The starting design is an antibody Fv set against the ferric uptake regulation protein from Verrucomicrobiota, with its heavy chain making most of the contact.

Target: MDQSEQKFDVAITSLKKERYRITEPRKALLRLLIDSEKPLSAEEAHEALGASDYDLVTVYRNLETFESAGIATRIPTESGKSLYELNAEEHHHHHIICRKCHKAERLDHCEIEKLEKLASKLGFTEVTHVLELYGLCDNCR

Starting design: VH: QITLKESGPTLVKPTQTLTLTCTFSGFSVSTPFIRASWIRQPPGKALEWLALISWSGLKYNNPSLKSRLTVTKDTSKNQVVLTMTNMDPVDTATYYCARNRRRSGFEYWGQGTLVTVSS VL: DIQMTQSPSSLSTSVGDRVTITCRASQGISKYLAWYQQKPGKAPKLLIYEASSLQSGVASRFSGSGSGTDFTFTISSLQPEDVATYFCQQSSDETKTFGQGTKLEIK

Predicted complex (target, then binder):
């Protein structure tokens, strides 16, 4: 049925577990992130929520709160602005992101597994990685 | 019980702006997690998705139509409005509004309204 | 945009026959594909969502399968009321792309 309601409840539980207050701006932003087809900047989220109803600084702070609570992932971009998306599963997802419209496609994590196996063969443990790709989609080139 | 109905002009001259309204009954445009879309079909041709607005205020436009499209919603009237600028005879089509959830099919459609663009 | 290529463009067959229509996406769309039936003068009717899930109130003779880029729609035993045009539609991203349609007729 409604995976969106389940995601909302899980995220609310996570916020409460981290002792954050459940405010209306936070609920609205959470629902927006669940609804989005792509990662959002604070500015894009602010516009969608209704710029006259929500302060941009509050949107920034709540996105940072969601990241700190482990319910959203911050995706840095080449411009210095960050994009945010809701954490979906146990596994990390990597993206190729359009520089213009922020269209995002998930990358097959198979290739990252190969690199992690190489690091292990070189004698490293507890390996972690940071990977995102940027380009122009067919509609923006 | 759930219905969508398109309203607006049926004849538009080239270069004019088309404004279509979709009125919702049996549910609110603010119903969580729903999306309202505009879709058109030229006579005898394929369906073309135009734009959507979500309950949360997210908007997406068909990139092939660039900035010709504006979609807005009016919660107090339970309506979604499409504006399409610089109409051309090739834009002659039946225009539908439809409702879906994210990454789901369109489960509810309006009856459609034929818009003819000619001099 | 994700291109949807539907095959065949038209099909004429007999009542009781098995009908198969295919749809191919230009890039992976996971399971996010829908199938519609459209009769003349009417809006499309959703039959299948998420590649294989039957919409409520739709007859069990309709089915769908596939994932990734290749998808199949099947009518197990064609009925006279199934004369219509059938469309696939991807809903993987915000741009919703439709196939060109398959016109189904009875011989």
């Amino acid at each position: 049925m409604d995976q969106s309601e389940q995601k909302f409840d899980v995220a609310i539980t996570s916020l409460k577990k981290e002792r954050y207050r459940i405010t209306e701006p936070r609920k609205a932003l959470l629902r927006l992130l669940i609804d989005s087809e792509k990662p959002l900047s604070a500015e894009e989220a602010h516009e969608a929520l209704g710029a006259s109803d929500y302060d941009l600084v509050t949107v920034y702070r709540n996105l940072e709160t969601f990241e700190s609570a482990g319910i959203a992932t911050r995706i840095p971009t080449e411009s210095g602005k960050s994009l945010y998306e809701l954490n979906a599963e146990e596994h990390h997802h990597h993206h190729i992101i359009c520089r213009k419209c922020h269209k995002a496609e998930r990358l097959d994590h198979c290739e990252i597994e190969k690199l992690e196996k190489l690091a292990s063969k070189l004698g490293f443990t507890e390996v972690t990685h940071v990977l995102e790709l940027y380009g122009l989609c067919d509609n923006c080139r | 019980q759930i219905t969508l109905k398109e309203s607006g002009p049926t004849l538009v001259k080239p270069t004019q702006t088309l404004t279509l309204t979709c009125t919702f009954s049996g549910f609110s445009v603010s119903t969580p997690f729903i999306r309202a879309s505009w879709i058109r079909q030229p006579p005898g041709k394929a369906l073309e998705w135009l734009a959507l607005i979500s309950w949360s205020g997210l908007k997406y436009n068909n990139p092939s139509l660039k900035s010709r499209l504006t979609v807005t919603k009016d919660t107090s009237k339970n309506q979604v409005v499409l504006t399409m600028t610089n109409m051309d005879p090739v834009d002659t089509a039946t225009y539908y509004c439809a409702r879906n959830r994210r990454r789901s099919g369109f489960e509810y459609w309006g009856q459609g309204t034929l818009v003819t663009v000619s001099s | 945009d994700i291109q949807m290529t539907q095959s065949p463009s038209s099909l004429s067959t007999s009542v009781g026959d098995r009908v198969t229509i295919t749809c191919r996406a230009s890039q992976g769309i996971s399971k996010y594909l829908a199938w519609y039936q459209q009769k003349p003068g009417k809006a499309p009717k959703l039959l299948i969502y998420e590649a294989s899930s039957l919409q409520s109130g739709v007859a069990s003779r309709f089915s769908g399968s596939g994932s990734g880029t290749d998808f199949t729609f099947t009518i197990s035993s064609l009925q006279p009321e199934d004369v219509a045009t059938y469309f696939c539609q991807q809903s993987s991203d915000e741009t919703k792309t439709f196939g060109q349609g398959t016109k189904l007729e009875i011989k």

All structures and binding effects here are computed rather than measured. Binder residues are marked HC (heavy chain) or LC (light chain), unmarked residues belong to the target, and numbering runs sequentially along each chain.

The site centres on two acidic target residues, D35 at the end of a helix and E37 in the following loop. HC R35 forms salt bridges with both. HC S54 and HC S56 hydrogen-bond to D35, while HC R102, HC R103 and LC K96 pair with the charge of E37, and HC Y60 hydrogen-bonds to its backbone. Alongside, HC F33 rests against S4, E5, R31 and I34, and HC L58 covers a patch around L32.

## Mutant 1: HC W55H/LC E94T

With HC W55H/LC E94T, the modelled interface improves, and this mutant becomes the running best. The tryptophan lies against R31 and D35; the smaller histidine keeps only D35, and HC P32 now meets R31. In the light chain, a glutamate pressed against E37 gives way to a neutral threonine that hardly reaches it. Relief of charge repulsion is a plausible benefit, though this pair alone cannot apportion the credit.

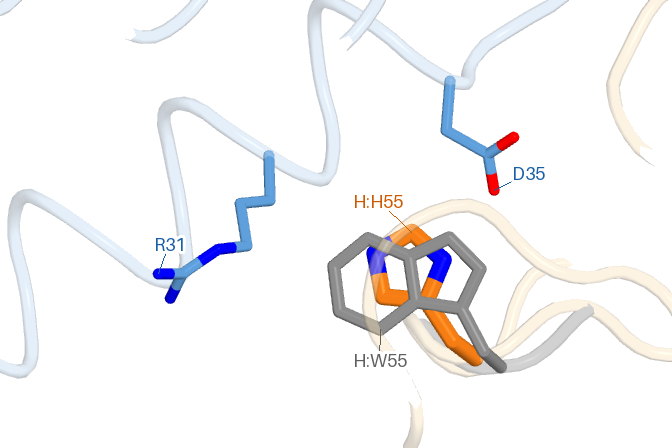
HC W55H beside R31 and D35, with the old side chain in gray, the new one in orange and target residues in blue. The close-ups each come from a single predicted structure, whose polar contacts are dashed; the text goes by what most predictions agree on, which may be fewer bonds.

## Mutant 2: HC P32K/L58R

HC P32K/L58R is predicted to bind far more weakly than the running best and is dropped. Beforehand, the proline touches R31 and the leucine touches L32, D35, S36 and L40. The mutant cannot be placed reliably, so its contacts are unknown. A lysine near R31 or an arginine on a partly hydrophobic patch could each be responsible.

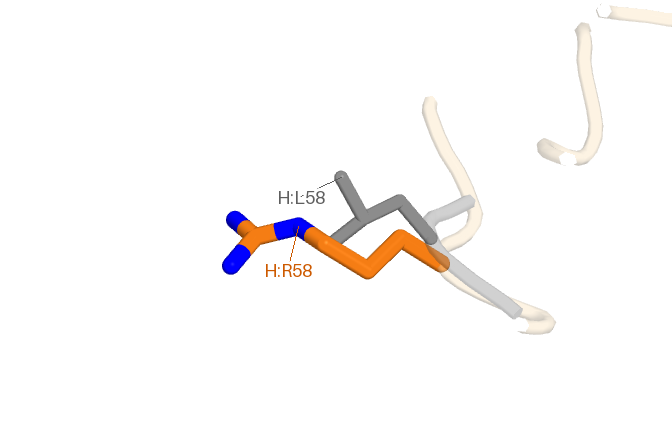
HC L58R, with the old binder laid onto the new pose and no target residue near enough to draw.

## Mutant 3: LC K96R

LC K96R is expected to enhance affinity and is carried forward. In the running best the lysine only grazes E37, whereas arginine forms a salt bridge, perhaps through its longer reach and broad guanidinium group. HC R102 also gains contact with D35 and a hydrogen bond to the S36 backbone.

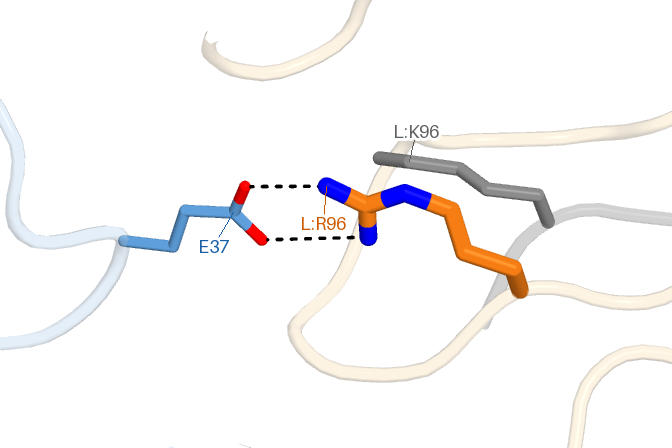
LC K96R next to target E37.

## Mutant 4: HC N100S

HC N100S is predicted to be helpful and joins the running best. Neither side chain at this CDR-H3 position makes steady contact with the target, so direct interactions do not explain the gain. HC F33 newly reaches F8, which may reflect an indirect adjustment of the loops.

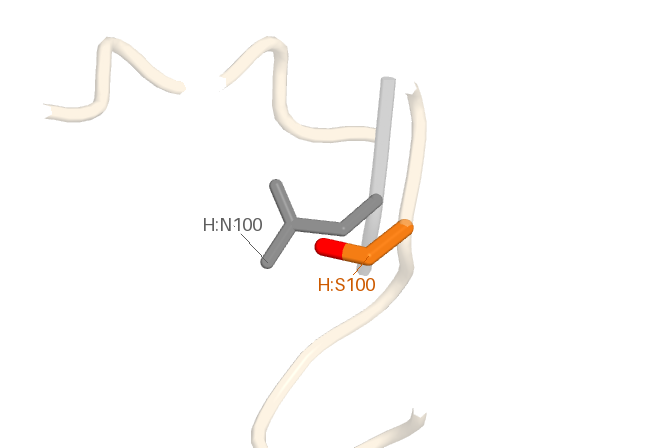
HC N100S, with no target residue close enough to show.

## Mutant 5: HC F33L

The modelled interface deteriorates with HC F33L, so phenylalanine stays. Its ring in CDR-H1 spans S4, E5, F8, R31 and I34, while leucine retains only S4. Leucine is also hydrophobic, but apparently lacks the broad face needed to bridge these two helices. New contacts from LC T94 to E37 and K38 do not compensate.

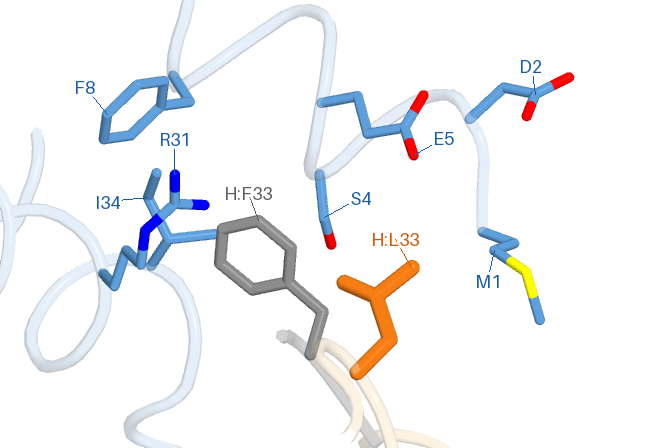
HC F33L among target residues including S4, E5, F8, R31 and I34.

## Mutant 6: LC R96K

The reversion LC R96K is expected to hurt, and arginine is retained. This time both residues form a salt bridge with E37, so the bridge alone cannot explain the preference. Elsewhere, HC F33 loses F8, HC S56 fits less closely against D35, and HC R102 loses a hydrogen bond to the I34 backbone. Arginine may hold E37 in a geometry that suits the wider interface.

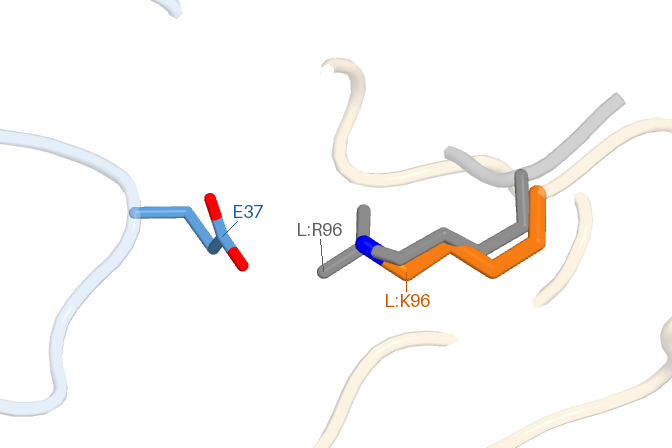
LC R96K shown with target E37.

## Mutant 7: LC T94E

LC T94E is expected to reduce affinity sharply, so threonine remains. The restored CDR-L3 glutamate lies against E37, which threonine merely brushes. HC R102 and HC R103 gain salt bridges to E37, but HC R103 loses its hydrogen bond to that residue's backbone, and LC D1 loses its bond to D138. Repulsion between the carboxylates is the likely cause, which suggests that removing this glutamate contributes to the gain in mutant 1.

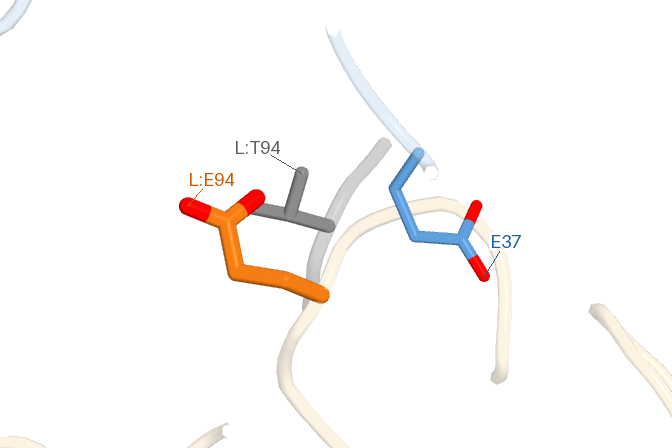
LC T94E alongside target E37.

## Mutant 8: HC R102N

HC R102N is predicted to be harmless but no help, and the running best stands. The arginine hydrogen-bonds to the backbones of I34, D35 and S36, yet also sits near the positive K7. Asparagine bonds to S4 instead, and HC F33 loses F8. Less repulsion and the new bond may offset the losses.

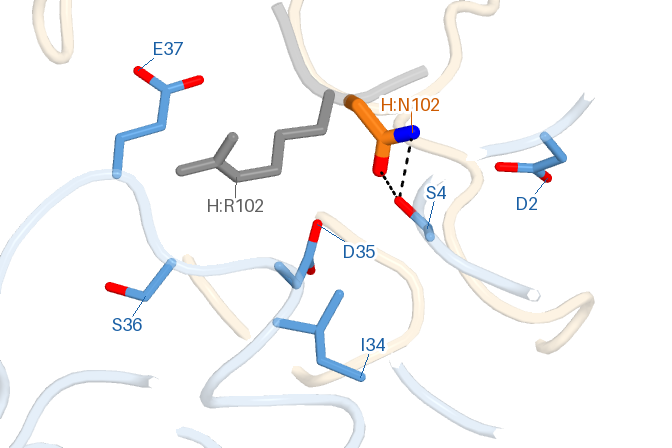
HC R102N with target D2, S4 and I34 through E37.

## Mutant 9: HC R102F

With HC R102F, predicted binding is about the same, and the substitution is not adopted. Phenylalanine trades the arginine's backbone hydrogen bonds for a ring lying against D35 and E37, and removes the charge near K7. Basic, polar and aromatic residues thus fare alike here: a well-connected side chain can still be replaceable.

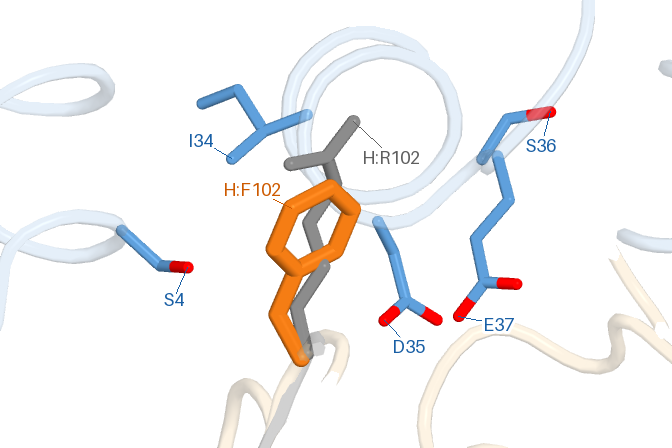
HC R102F with target S4 and I34 through E37.

## Mutant 10: HC Y60F

HC Y60F is predicted to be very harmful, so tyrosine is kept. Both rings contact E37 from CDR-H2, but phenylalanine lacks the hydroxyl that bonds to the E37 backbone. HC S56 also loosens against D35, while HC L58 gains L40. Because only the hydroxyl is removed, its hydrogen bond looks like an important anchor for the target loop.

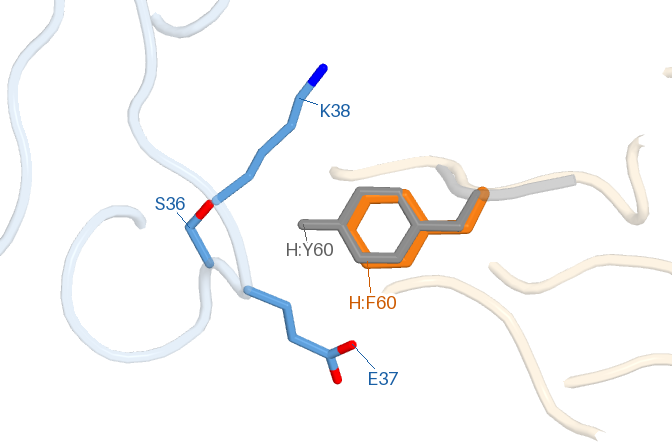
HC Y60F beside target S36, E37 and K38.

## Mutant 11: HC R102K/R103L

Weaker binding is predicted for HC R102K/R103L, which is set aside. Lysine keeps the backbone bonds to I34 and S36 but not D35. Leucine still touches E37 but cannot reproduce the hydrogen bond from HC R103 to its backbone, although LC T94 gains a bond to E37. The tolerance seen at HC position 102 points toward HC R103L as the cause, but neither substitution is tested alone.

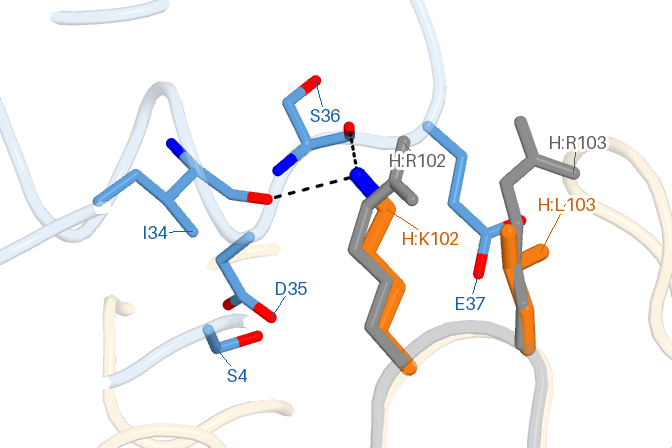
HC R102K/R103L with target S4 and I34 through E37.

## Mutant 12: HC S56A/R101P

Under HC S56A/R101P, the modelled interface deteriorates greatly, and neither substitution is kept. Alanine preserves contact with L32 and D35 but loses the serine's hydrogen bond to D35. Proline gives up the arginine's salt bridge to D2, makes no steady contact, and may also distort CDR-H3. Either change, or both, could account for the result.

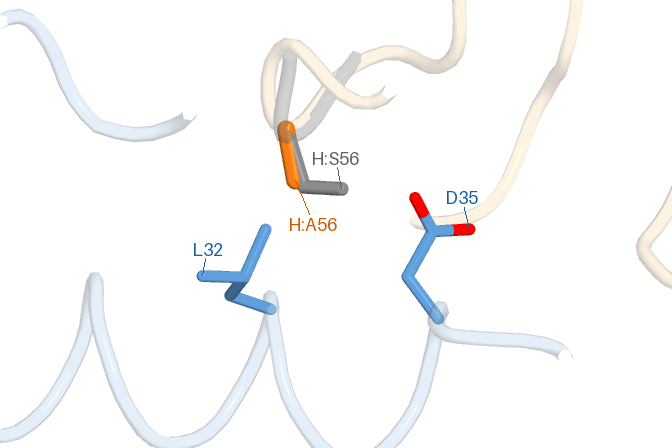
HC S56A next to target L32 and D35.

## Mutant 13: HC H55F

HC H55F leaves expected affinity essentially unchanged, so histidine stays. Phenylalanine keeps the D35 contact and adds R31, much like the original tryptophan, while HC L58 gains L40 and HC F33 loses F8. The polar ring atoms of histidine therefore seem unnecessary here.

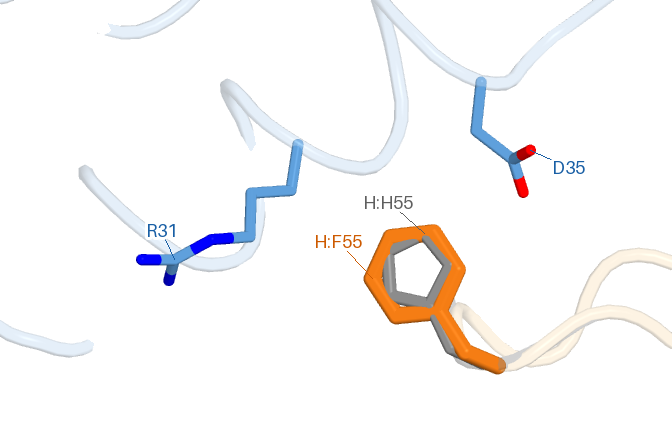
HC H55F beside target R31 and D35.

## Mutant 14: HC L58E

HC L58E is expected to hurt badly and is discarded. Leucine lies against L32, D35 and S36. Glutamate contacts L32 and L40 and even hydrogen-bonds to S36, but both HC S54 and HC S56 lose their hydrogen bonds to D35. The added negative charge probably repels D35 and unsettles the CDR-H2 network around it.

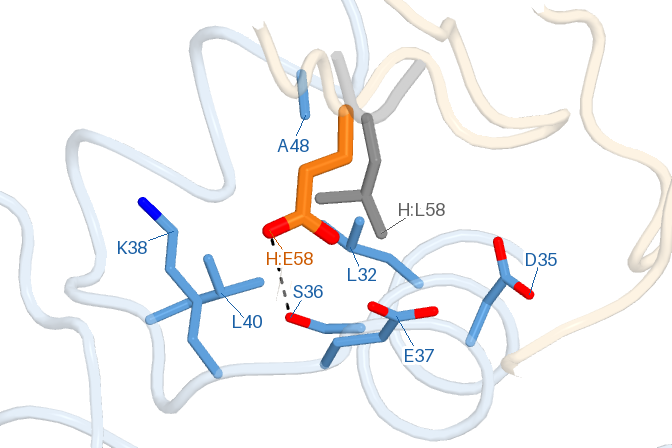
HC L58E among target residues including L32, D35, S36 and L40.

## Mutant 15: HC S54D/LC S92G

HC S54D/LC S92G is predicted to bind much more weakly, leaving the running best in place. HC S54 hydrogen-bonds to D35, whereas LC S92 has no lasting target contact. The mutant's placement is too uncertain to read new contacts. An aspartate facing D35 is the more obvious suspect, but glycine could also loosen CDR-L3.

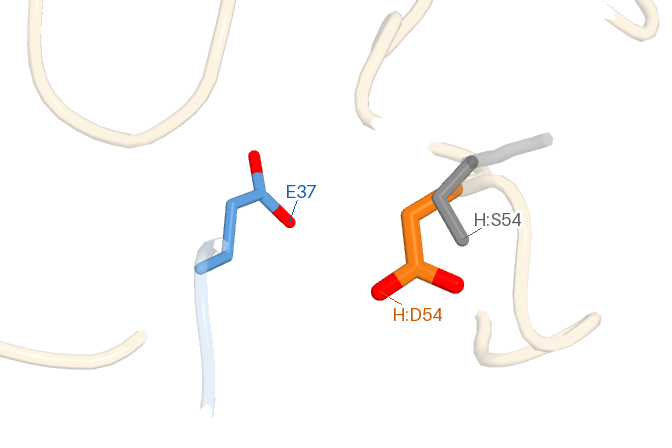
HC S54D with target E37, the old binder laid onto the new pose.

## What this target wants

The overall best is mutant 4, carrying HC W55H/N100S and LC E94T/K96R. It is predicted to bind far more tightly than the starting design, with moderate confidence in the modelled interface.

Final design: VH: QITLKESGPTLVKPTQTLTLTCTFSGFSVSTPFIRASWIRQPPGKALEWLALISHSGLKYNNPSLKSRLTVTKDTSKNQVVLTMTNMDPVDTATYYCARSRRRSGFEYWGQGTLVTVSS VL: DIQMTQSPSSLSTSVGDRVTITCRASQGISKYLAWYQQKPGKAPKLLIYEASSLQSGVASRFSGSGSGTDFTFTISSLQPEDVATYFCQQSSDTTRTFGQGTKLEIK

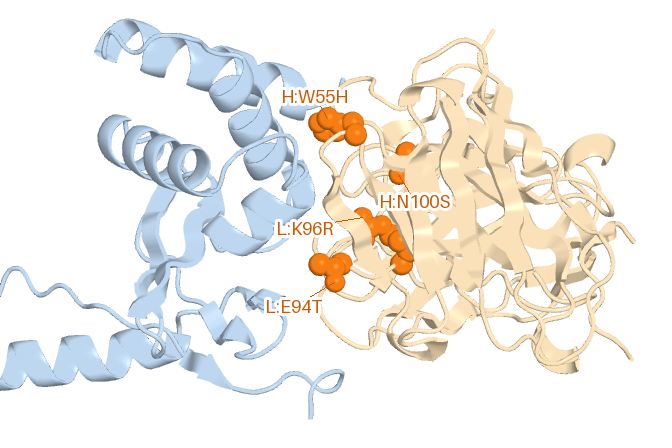
The final complex, with the target in pale blue, the binder in pale orange and side chains that differ from the start as orange spheres.

The predictions favor a binder that surrounds D35 and E37 with positive charges and hydrogen-bond donors. HC R35 bridges both acids, arginine outperforms lysine at LC 96, and the small hydroxyl side chains of HC S54 and HC S56 engage D35. HC Y60 needs its hydroxyl for the E37 backbone. HC R101 and HC R103 appear worth keeping, though the evidence for them, as for the serines, comes from paired substitutions.

Around this polar centre, the predictions favor a broad aromatic ring at HC 33, leucine at HC 58 and a small neutral residue such as threonine at LC 94. Serine is preferred to asparagine at HC 100 for reasons the contacts leave unclear, while HC 55 accepts either histidine or phenylalanine and HC 102 tolerates varied chemistry. Above all, the predictions argue against placing acidic side chains near D35 or E37, or removing the tyrosine hydroxyl that holds the target loop.